Q: What surface does the binder cover on this target, a DUF1508 domain-containing protein from Ruegeria atlantica?
The target sequence: MDIPSFVSSDLSQSVSVDGSGFEICIHRTSGQEYWTLEVINYKGKSFVWDDPFGTEKAALNAALVAFEKLGAAGFI
The starting antibody Fv: VH: DVQLQESGPGLVKPSQSLSLTCTVTGYSITLLSLWNWIRQFPGNELEWMGYIFLKGETAYNPSLKSRISITRDTSKNQFFLQLNPVTTEDTATYYCARLSPHGMIMNYWGQGTLVTVSA VL: DIKMTQSPSLMSASPGEKVTMTCSASSSISKLYWYQQKPRSSPKPWIYLASNLMSGVPARFSGSGSGTSYSLTISSMEAEDAATYYCQQNEQLPLTFGAGTKLEIK

The two are predicted to dock like this:
Amino acid sequence: MDIPSFVSSDLSQSVSVDGSGFEICIHRTSGQEYWTLEVINYKGKSFVWDDPFGTEKAALNAALVAFEKLGAAGFI
Amino acid sequence: DVQLQESGPGLVKPSQSLSLTCTVTGYSITLLSLWNWIRQFPGNELEWMGYIFLKGETAYNPSLKSRISITRDTSKNQFFLQLNPVTTEDTATYYCARLSPHGMIMNYWGQGTLVTVSA
Amino acid sequence: DIKMTQSPSLMSASPGEKVTMTCSASSSISKLYWYQQKPRSSPKPWIYLASNLMSGVPARFSGSGSGTSYSLTISSMEAEDAATYYCQQNEQLPLTFGAGTKLEIK
């Protein structure tokens, strides 16, 4: 009857990379054990990882590593 | 880039079946999102038709009763609409759209495809 | 079904004018969304959860309301804001849209 519920990780956060703002979005459904990672840039464009993560910390770390490696330029 | 593109016949005869495909690129349809069909009638009224979710679970607008079926092919990253039978009142522009868990808003829409139901 | 009623159906505003349009729900909701649609284009996400602007939406837009009464406000009309605006609820299935408010530039 109702829309599926989503659980947002407390590790979801806004970050600034090279002076540009990004949203790190880490979510799961309430019945699911795995977390989905999506990064949204300042223009609203989404960058998603094809594979889910076993923990919210692993998802966050994947985003932070990608920012360190590619900078803001990798997410335009 | 996440992109959605509708495809299918633009003309369907009354009492026949309407079949549309949404092809998704830049995002796996098996990841956390609701994959929706929405139509816009002449006169611009929008109607949510239904969605398909994670493990193939579906929800449909009761106004469409047993006429609607939404399915998917995860190997092609596509989901489908069937509406059977159709009448001229089903003439509309059909959109597919992603409802994101971030904000719970439909953040990506296809460009839409006009389907005319006419004898 | 939750019926969404938008008012007015059509309005005009000159550049610089404040614009307010309303959306009411037939029962209390907490999950209200706005979309902007221009001719020959699909709807664009505009405001989520009543008051949060999508990335890229100009700061002159704001959303407010709760329960059954919601509004979208443009603090100073610009020509590019001419469009049809739809409200939509995600409180319960079926998801439902308002009939839209068409905003024209004078």

A: It covers a face of strands around F6, H27, E38 and I40, along with the N-terminal tail. Numbering runs sequentially along each chain; binder residues are marked heavy or light, and all others are the target's. Every structure and outcome here comes from computation, with nothing measured in an assay.

Q: The first trial pairs heavy L32G with heavy H102F. The leucine rests on F6, H27, R28 and T29, the histidine on C25 and I40. Does the pair weaken or strengthen predicted binding?

A: It weakens it greatly, leaving no reliable pose. Glycine removes a well-surrounded side chain, a plausible cause, though the phenylalanine may contribute.

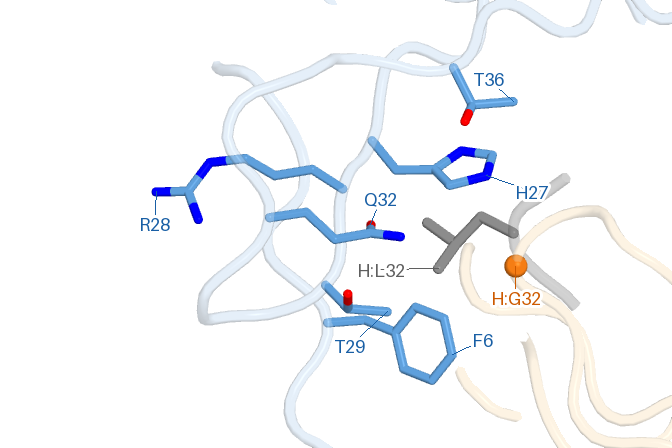
Heavy L32G near F6, H27, R28 and T29, with the old side chain gray, the new orange and target residues blue. In every panel, a dashed line is a polar contact in that particular model; some don't hold up in repeat predictions, and the text doesn't count them.

Q: Back on the starting design, is binding worse or better with heavy L32G plus light L93A, whose leucine lies against M1, D2 and I3?

A: Far worse, as predicted, and the binder's placement becomes uncertain. Both replacements strip away nonpolar surface, probably loosening the hold on strands and tail together.

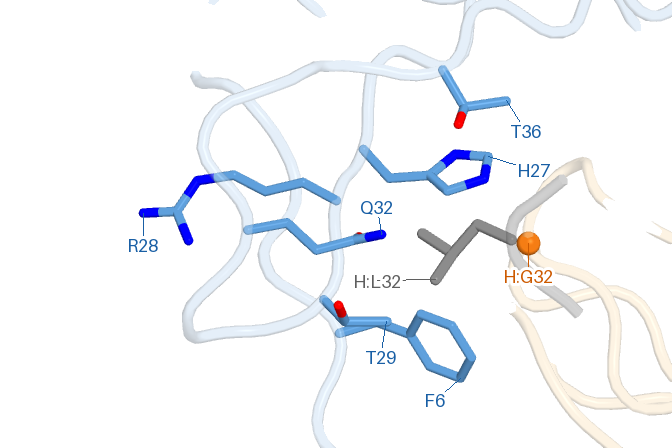
Heavy L32G beside F6, H27 and T29.

Q: Next come heavy L32H, at that same spot by F6, and light N90D, whose asparagine touches I3. Estimate whether they improve, impair or maintain binding.

A: They likely impair it severely, and no dependable complex emerges. A polar ring may fit poorly where leucine sits, and aspartate would put a charge beside nonpolar I3.

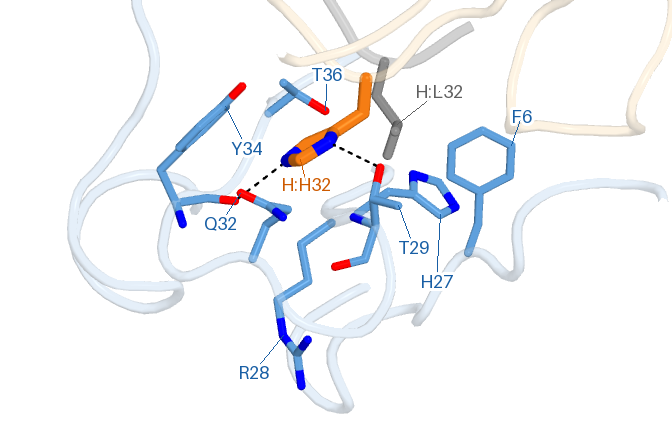
Heavy L32H among F6, H27, T29 and Y34.

Q: Would heavy G26I, R98Q and P101I be worth keeping? The glycine grazes V48, the arginine forms a salt bridge with E38, and the proline sits against F6 and H27.

A: No, predicted binding declines sharply, with no trustworthy pose. Glutamine cannot supply the charge pairing, and replacing glycine or proline can reshape a loop, so any of them could be responsible.

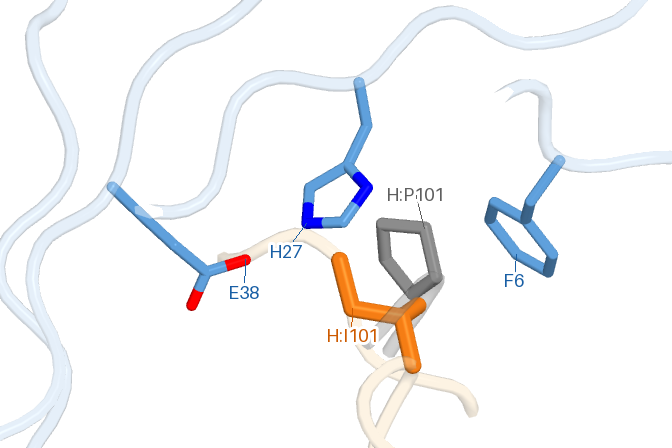
Heavy P101I with F6, H27 and E38.

Q: Heavy N107 only brushes E38 and S46, and light S55 skims N41 through G44. How would heavy N107R with light S55D change engagement with the target?

A: Modelled engagement stays about the same, so the start remains the running best. The arginine reaches I40 and heavy Y108 gains a hydrogen bond to the G44 backbone, but the aspartate lands near negatively charged E23. Gains and repulsion may cancel.

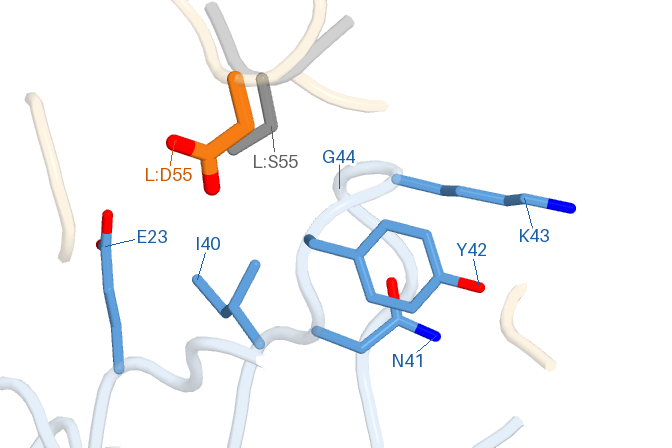
Light S55D near E23, N41 and Y42.

Q: Now take heavy Y51W, heavy Y108K and light S55R. Heavy Y51 touches P4, heavy Y108 lies on S46 and hydrogen-bonds to its backbone, and the serine again skims N41 through G44. Is it true that binding would be unaffected?

A: No, predicted binding rises, and all three enter the running best. The tryptophan covers I3 as well as P4, the lysine bonds to the G44 backbone, and the arginine forms a salt bridge with E23. M1 leaves light L93 for heavy F53, E57 and T58, while light N90 loses its packing on I3. Opposite charge at E23 and broader cover of the tail plausibly help, though their shares are unknown.

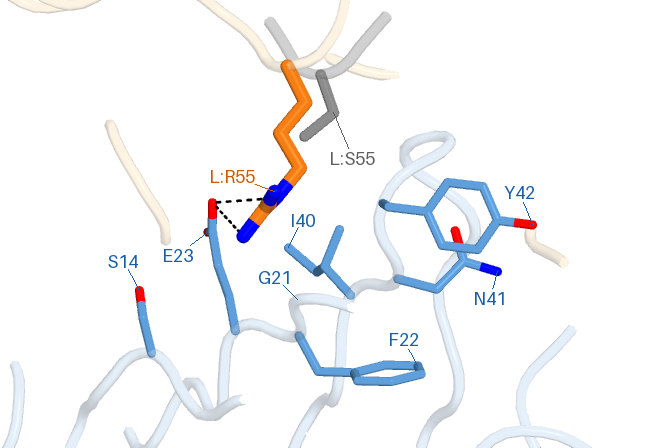
Light S55R with E23, I40 and Y42.

Q: In this running best, heavy L34 contacts P4 and F6, and light L93 contacts D2 and I3. Do heavy L34E and light L93H weaken or strengthen binding?

A: They weaken it greatly in the prediction, which finds no convincing pose. Burying glutamate against proline and phenylalanine is probably costly, and histidine may cover I3 less well than leucine.

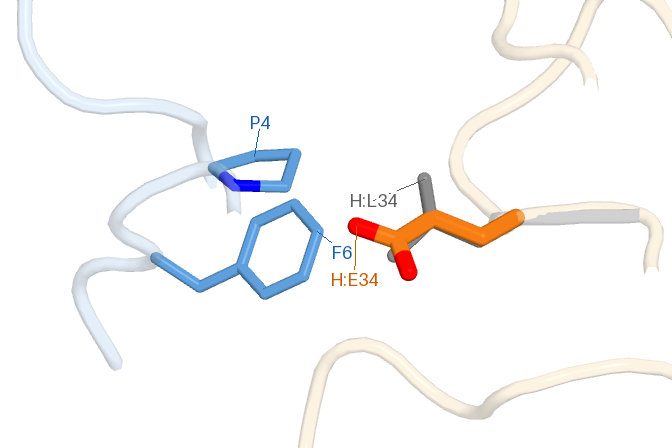
Heavy L34E, laid onto the earlier design's pose, beside P4 and F6.

Q: Is binding worse or better with heavy K55R and light L93R? The lysine just reaches Q32, and the leucine sits on D2 and I3.

A: The prediction is far worse, with no settled placement. Since the heavy replacement is conservative and peripheral, suspicion falls on the light one: arginine might pair with D2, but I3 would lose a nonpolar partner.

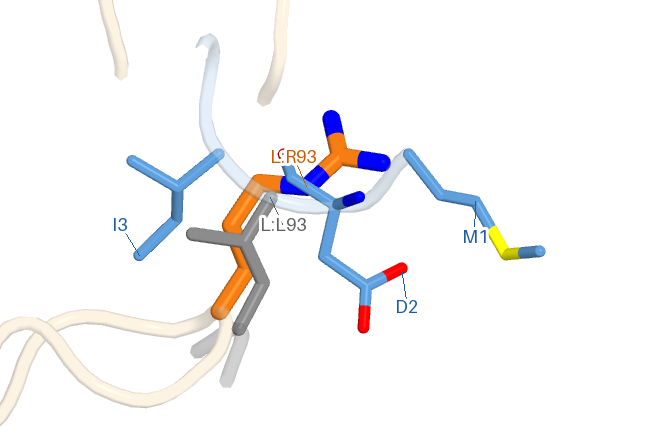
Light L93R next to M1, D2 and I3.

Q: Heavy S100 makes glancing contact with E38, and heavy N107 now has no consistent partner. Estimate whether heavy S100G with N107D improves, impairs or maintains binding.

A: It likely improves it, and both carry into the running best. The glycine grazes F6 and heavy K108 gains a hydrogen bond to S46. Yet the aspartate sits near like-charged E38, and hydrogen bonds from heavy T58 to M1 and heavy H102 to E23 disappear. These contacts don't readily explain the gain.

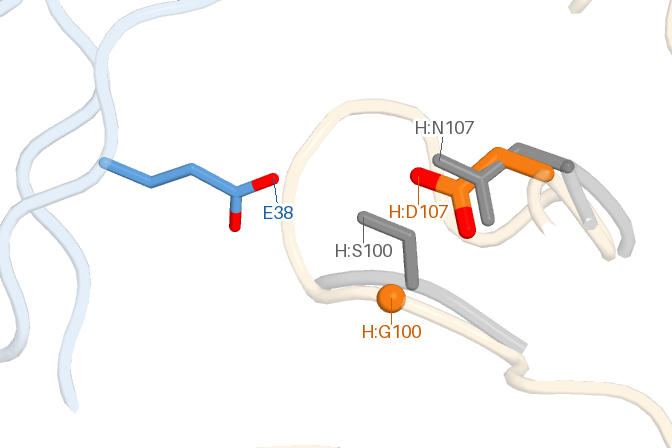
Heavy S100G and N107D with E38.

Q: Would heavy G26P and P101Q be worth adopting? The glycine lies at the edge of V48, the proline against F6 and H27.

A: No, computed binding falls steeply and the pose is unresolved. One loop gains a rigid residue while another loses one, which may distort both; glutamine also seems a poor match for the ring of F6.

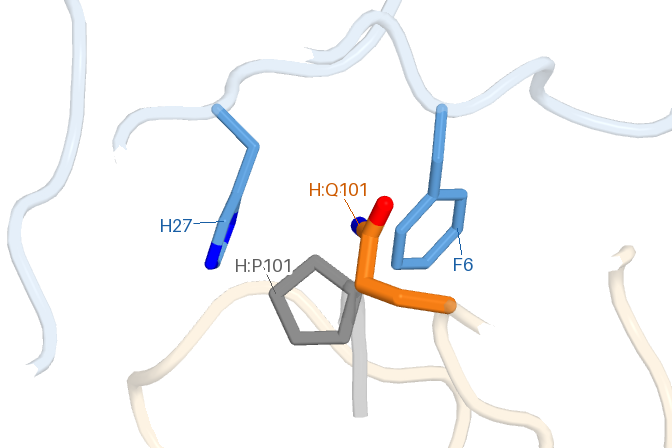
Heavy P101Q facing F6 and H27.

Q: How would heavy L32R with light E91K change engagement? The leucine still meets F6, H27, R28 and T29, while the glutamate hardly reaches I3.

A: Predicted engagement weakens drastically, with no credible pose. Arginine may be too long and too charged for this spot. Glycine, histidine and arginine here all accompany large losses, which suggests leucine's fit matters, although each comes with another replacement.

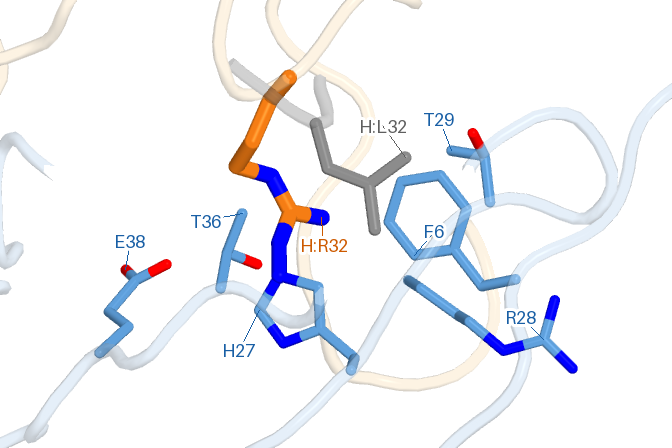
Heavy L32R near F6, H27, T29 and T36.

Q: Heavy L54 and K55 now both just skim Q32, and heavy H102 rests on C25 and I40. Is it true that heavy L54Y, K55D and H102Q would leave binding unaffected?

A: No, it is predicted to drop, though less drastically. The tyrosine lies against T29 and Q32, the aspartate finds no steady partner, and the glutamine contacts C25 and H27, leaving I40. Lost cover over I40 could outweigh the tyrosine's added contact, but the replacements can't be separated.

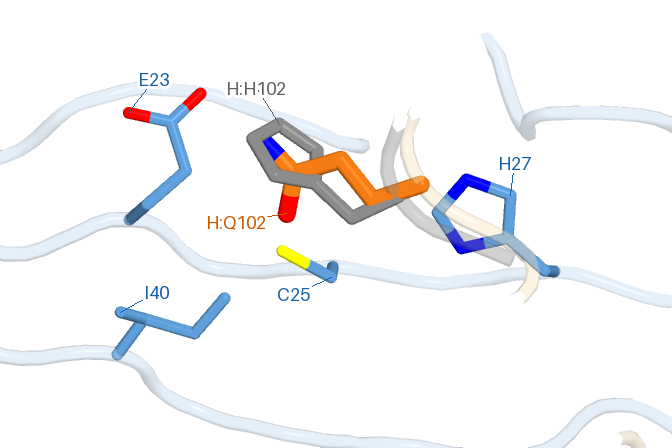
Heavy H102Q with E23, C25, H27 and I40.

Q: Do heavy L31Y, F53A and G100Y weaken or strengthen binding? The leucine touches D50, the phenylalanine spans M1, P4 and F6, and the glycine barely meets F6.

A: They weaken predicted binding greatly, and no reliable complex forms. Alanine gives up a ring linking the tail to the strand face, and tyrosine may crowd the space glycine leaves.

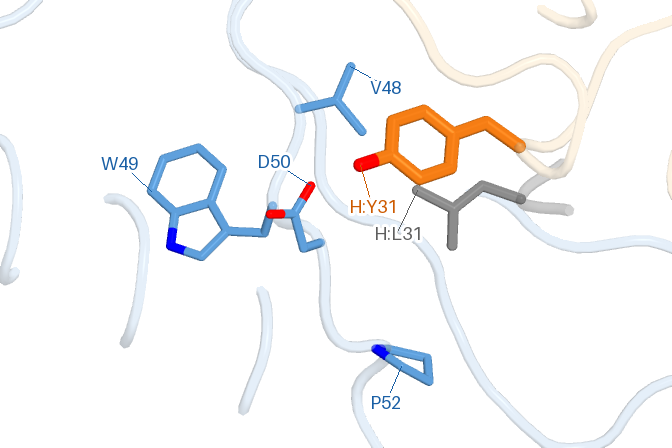
Heavy L31Y beside V48, W49 and D50.

Q: Is binding worse or better with heavy F53W and P101Y? The phenylalanine contacts M1, P4 and F6, and the proline F6 and H27.

A: Far worse, by prediction, with the placement left uncertain. Two enlarged side chains may overfill the space around F6. Isoleucine, glutamine and tyrosine at heavy 101 all appear in much poorer designs, hinting that proline's compact ring or backbone constraint matters.

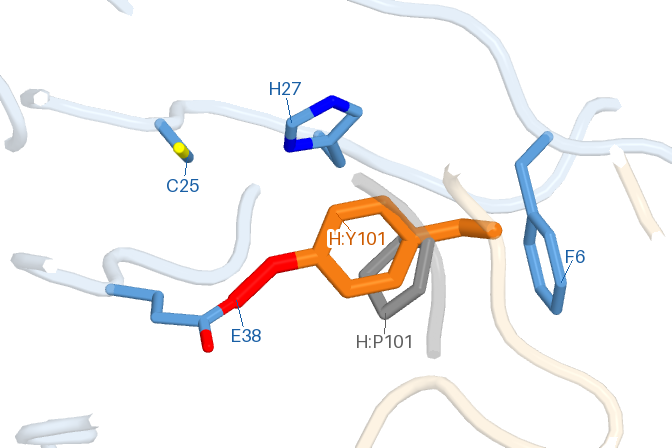
Heavy P101Y near F6, C25 and H27.

Q: Heavy Y27 lies on V48, and heavy G103 has no lasting target contact. Estimate whether heavy Y27Q with G103Y improves, impairs or maintains binding.

A: It likely improves it greatly, and both join the running best. The glutamine keeps the V48 contact, and the new tyrosine takes over I40 from heavy H102. Heavy V2 now settles against S46 with a backbone hydrogen bond, and heavy T58 regains its bond to M1. The ring may cover I40 better, while the slimmer glutamine may let the heavy N-terminus approach.

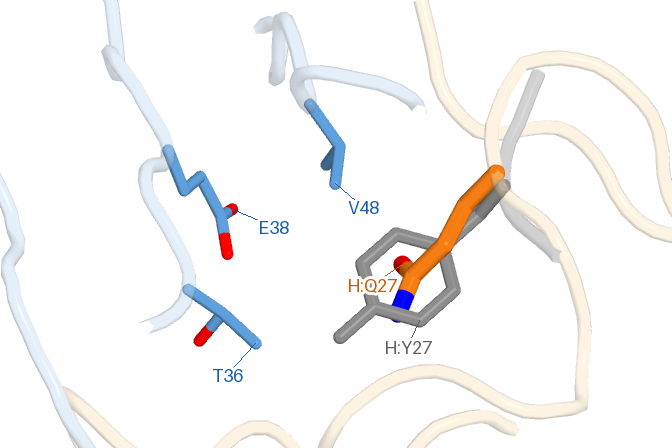
Heavy Y27Q with T36, E38 and V48.

Q: Which design is best overall?

A: That last one, with a confident modelled interface and far better predicted binding than the start. It carries heavy Y27Q, Y51W, S100G, G103Y, N107D and Y108K, plus light S55R.
Its sequence: VH: DVQLQESGPGLVKPSQSLSLTCTVTGQSITLLSLWNWIRQFPGNELEWMGWIFLKGETAYNPSLKSRISITRDTSKNQFFLQLNPVTTEDTATYYCARLGPHYMIMDKWGQGTLVTVSA VL: DIKMTQSPSLMSASPGEKVTMTCSASSSISKLYWYQQKPRSSPKPWIYLASNLMRGVPARFSGSGSGTSYSLTISSMEAEDAATYYCQQNEQLPLTFGAGTKLEIK

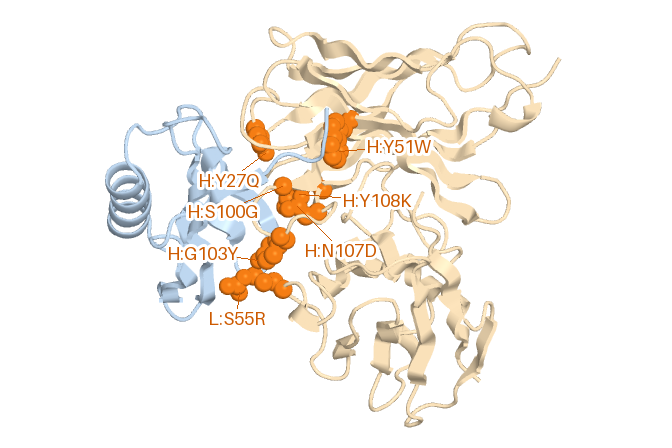
The whole final complex, with the target pale blue, the binder pale orange and side chains that differ from the start as orange spheres.

Q: What does this target want from a binder?

A: The predictions favor snug nonpolar side chains around F6: leucines at heavy 32 and 34, phenylalanine at heavy 53, proline at heavy 101 and methionine at heavy 104. They favor tryptophan at heavy 51 and leucine at light 93 along the tail, histidine at heavy 102 on C25 and H27, and tyrosine at heavy 103 over I40.

Arginines at heavy 98 and light 55 match E38 and E23, although heavy D107 shows that a nearby like charge can be tolerated. Heavy V2 and K108 supply hydrogen bonds along G44 to S46, with glutamine at heavy 27 on V48.

The predictions argue against hollowing out, charging or enlarging the side chains packed around F6, or replacing light L93. Because the replacements always come in groups, each single-position preference remains an inference.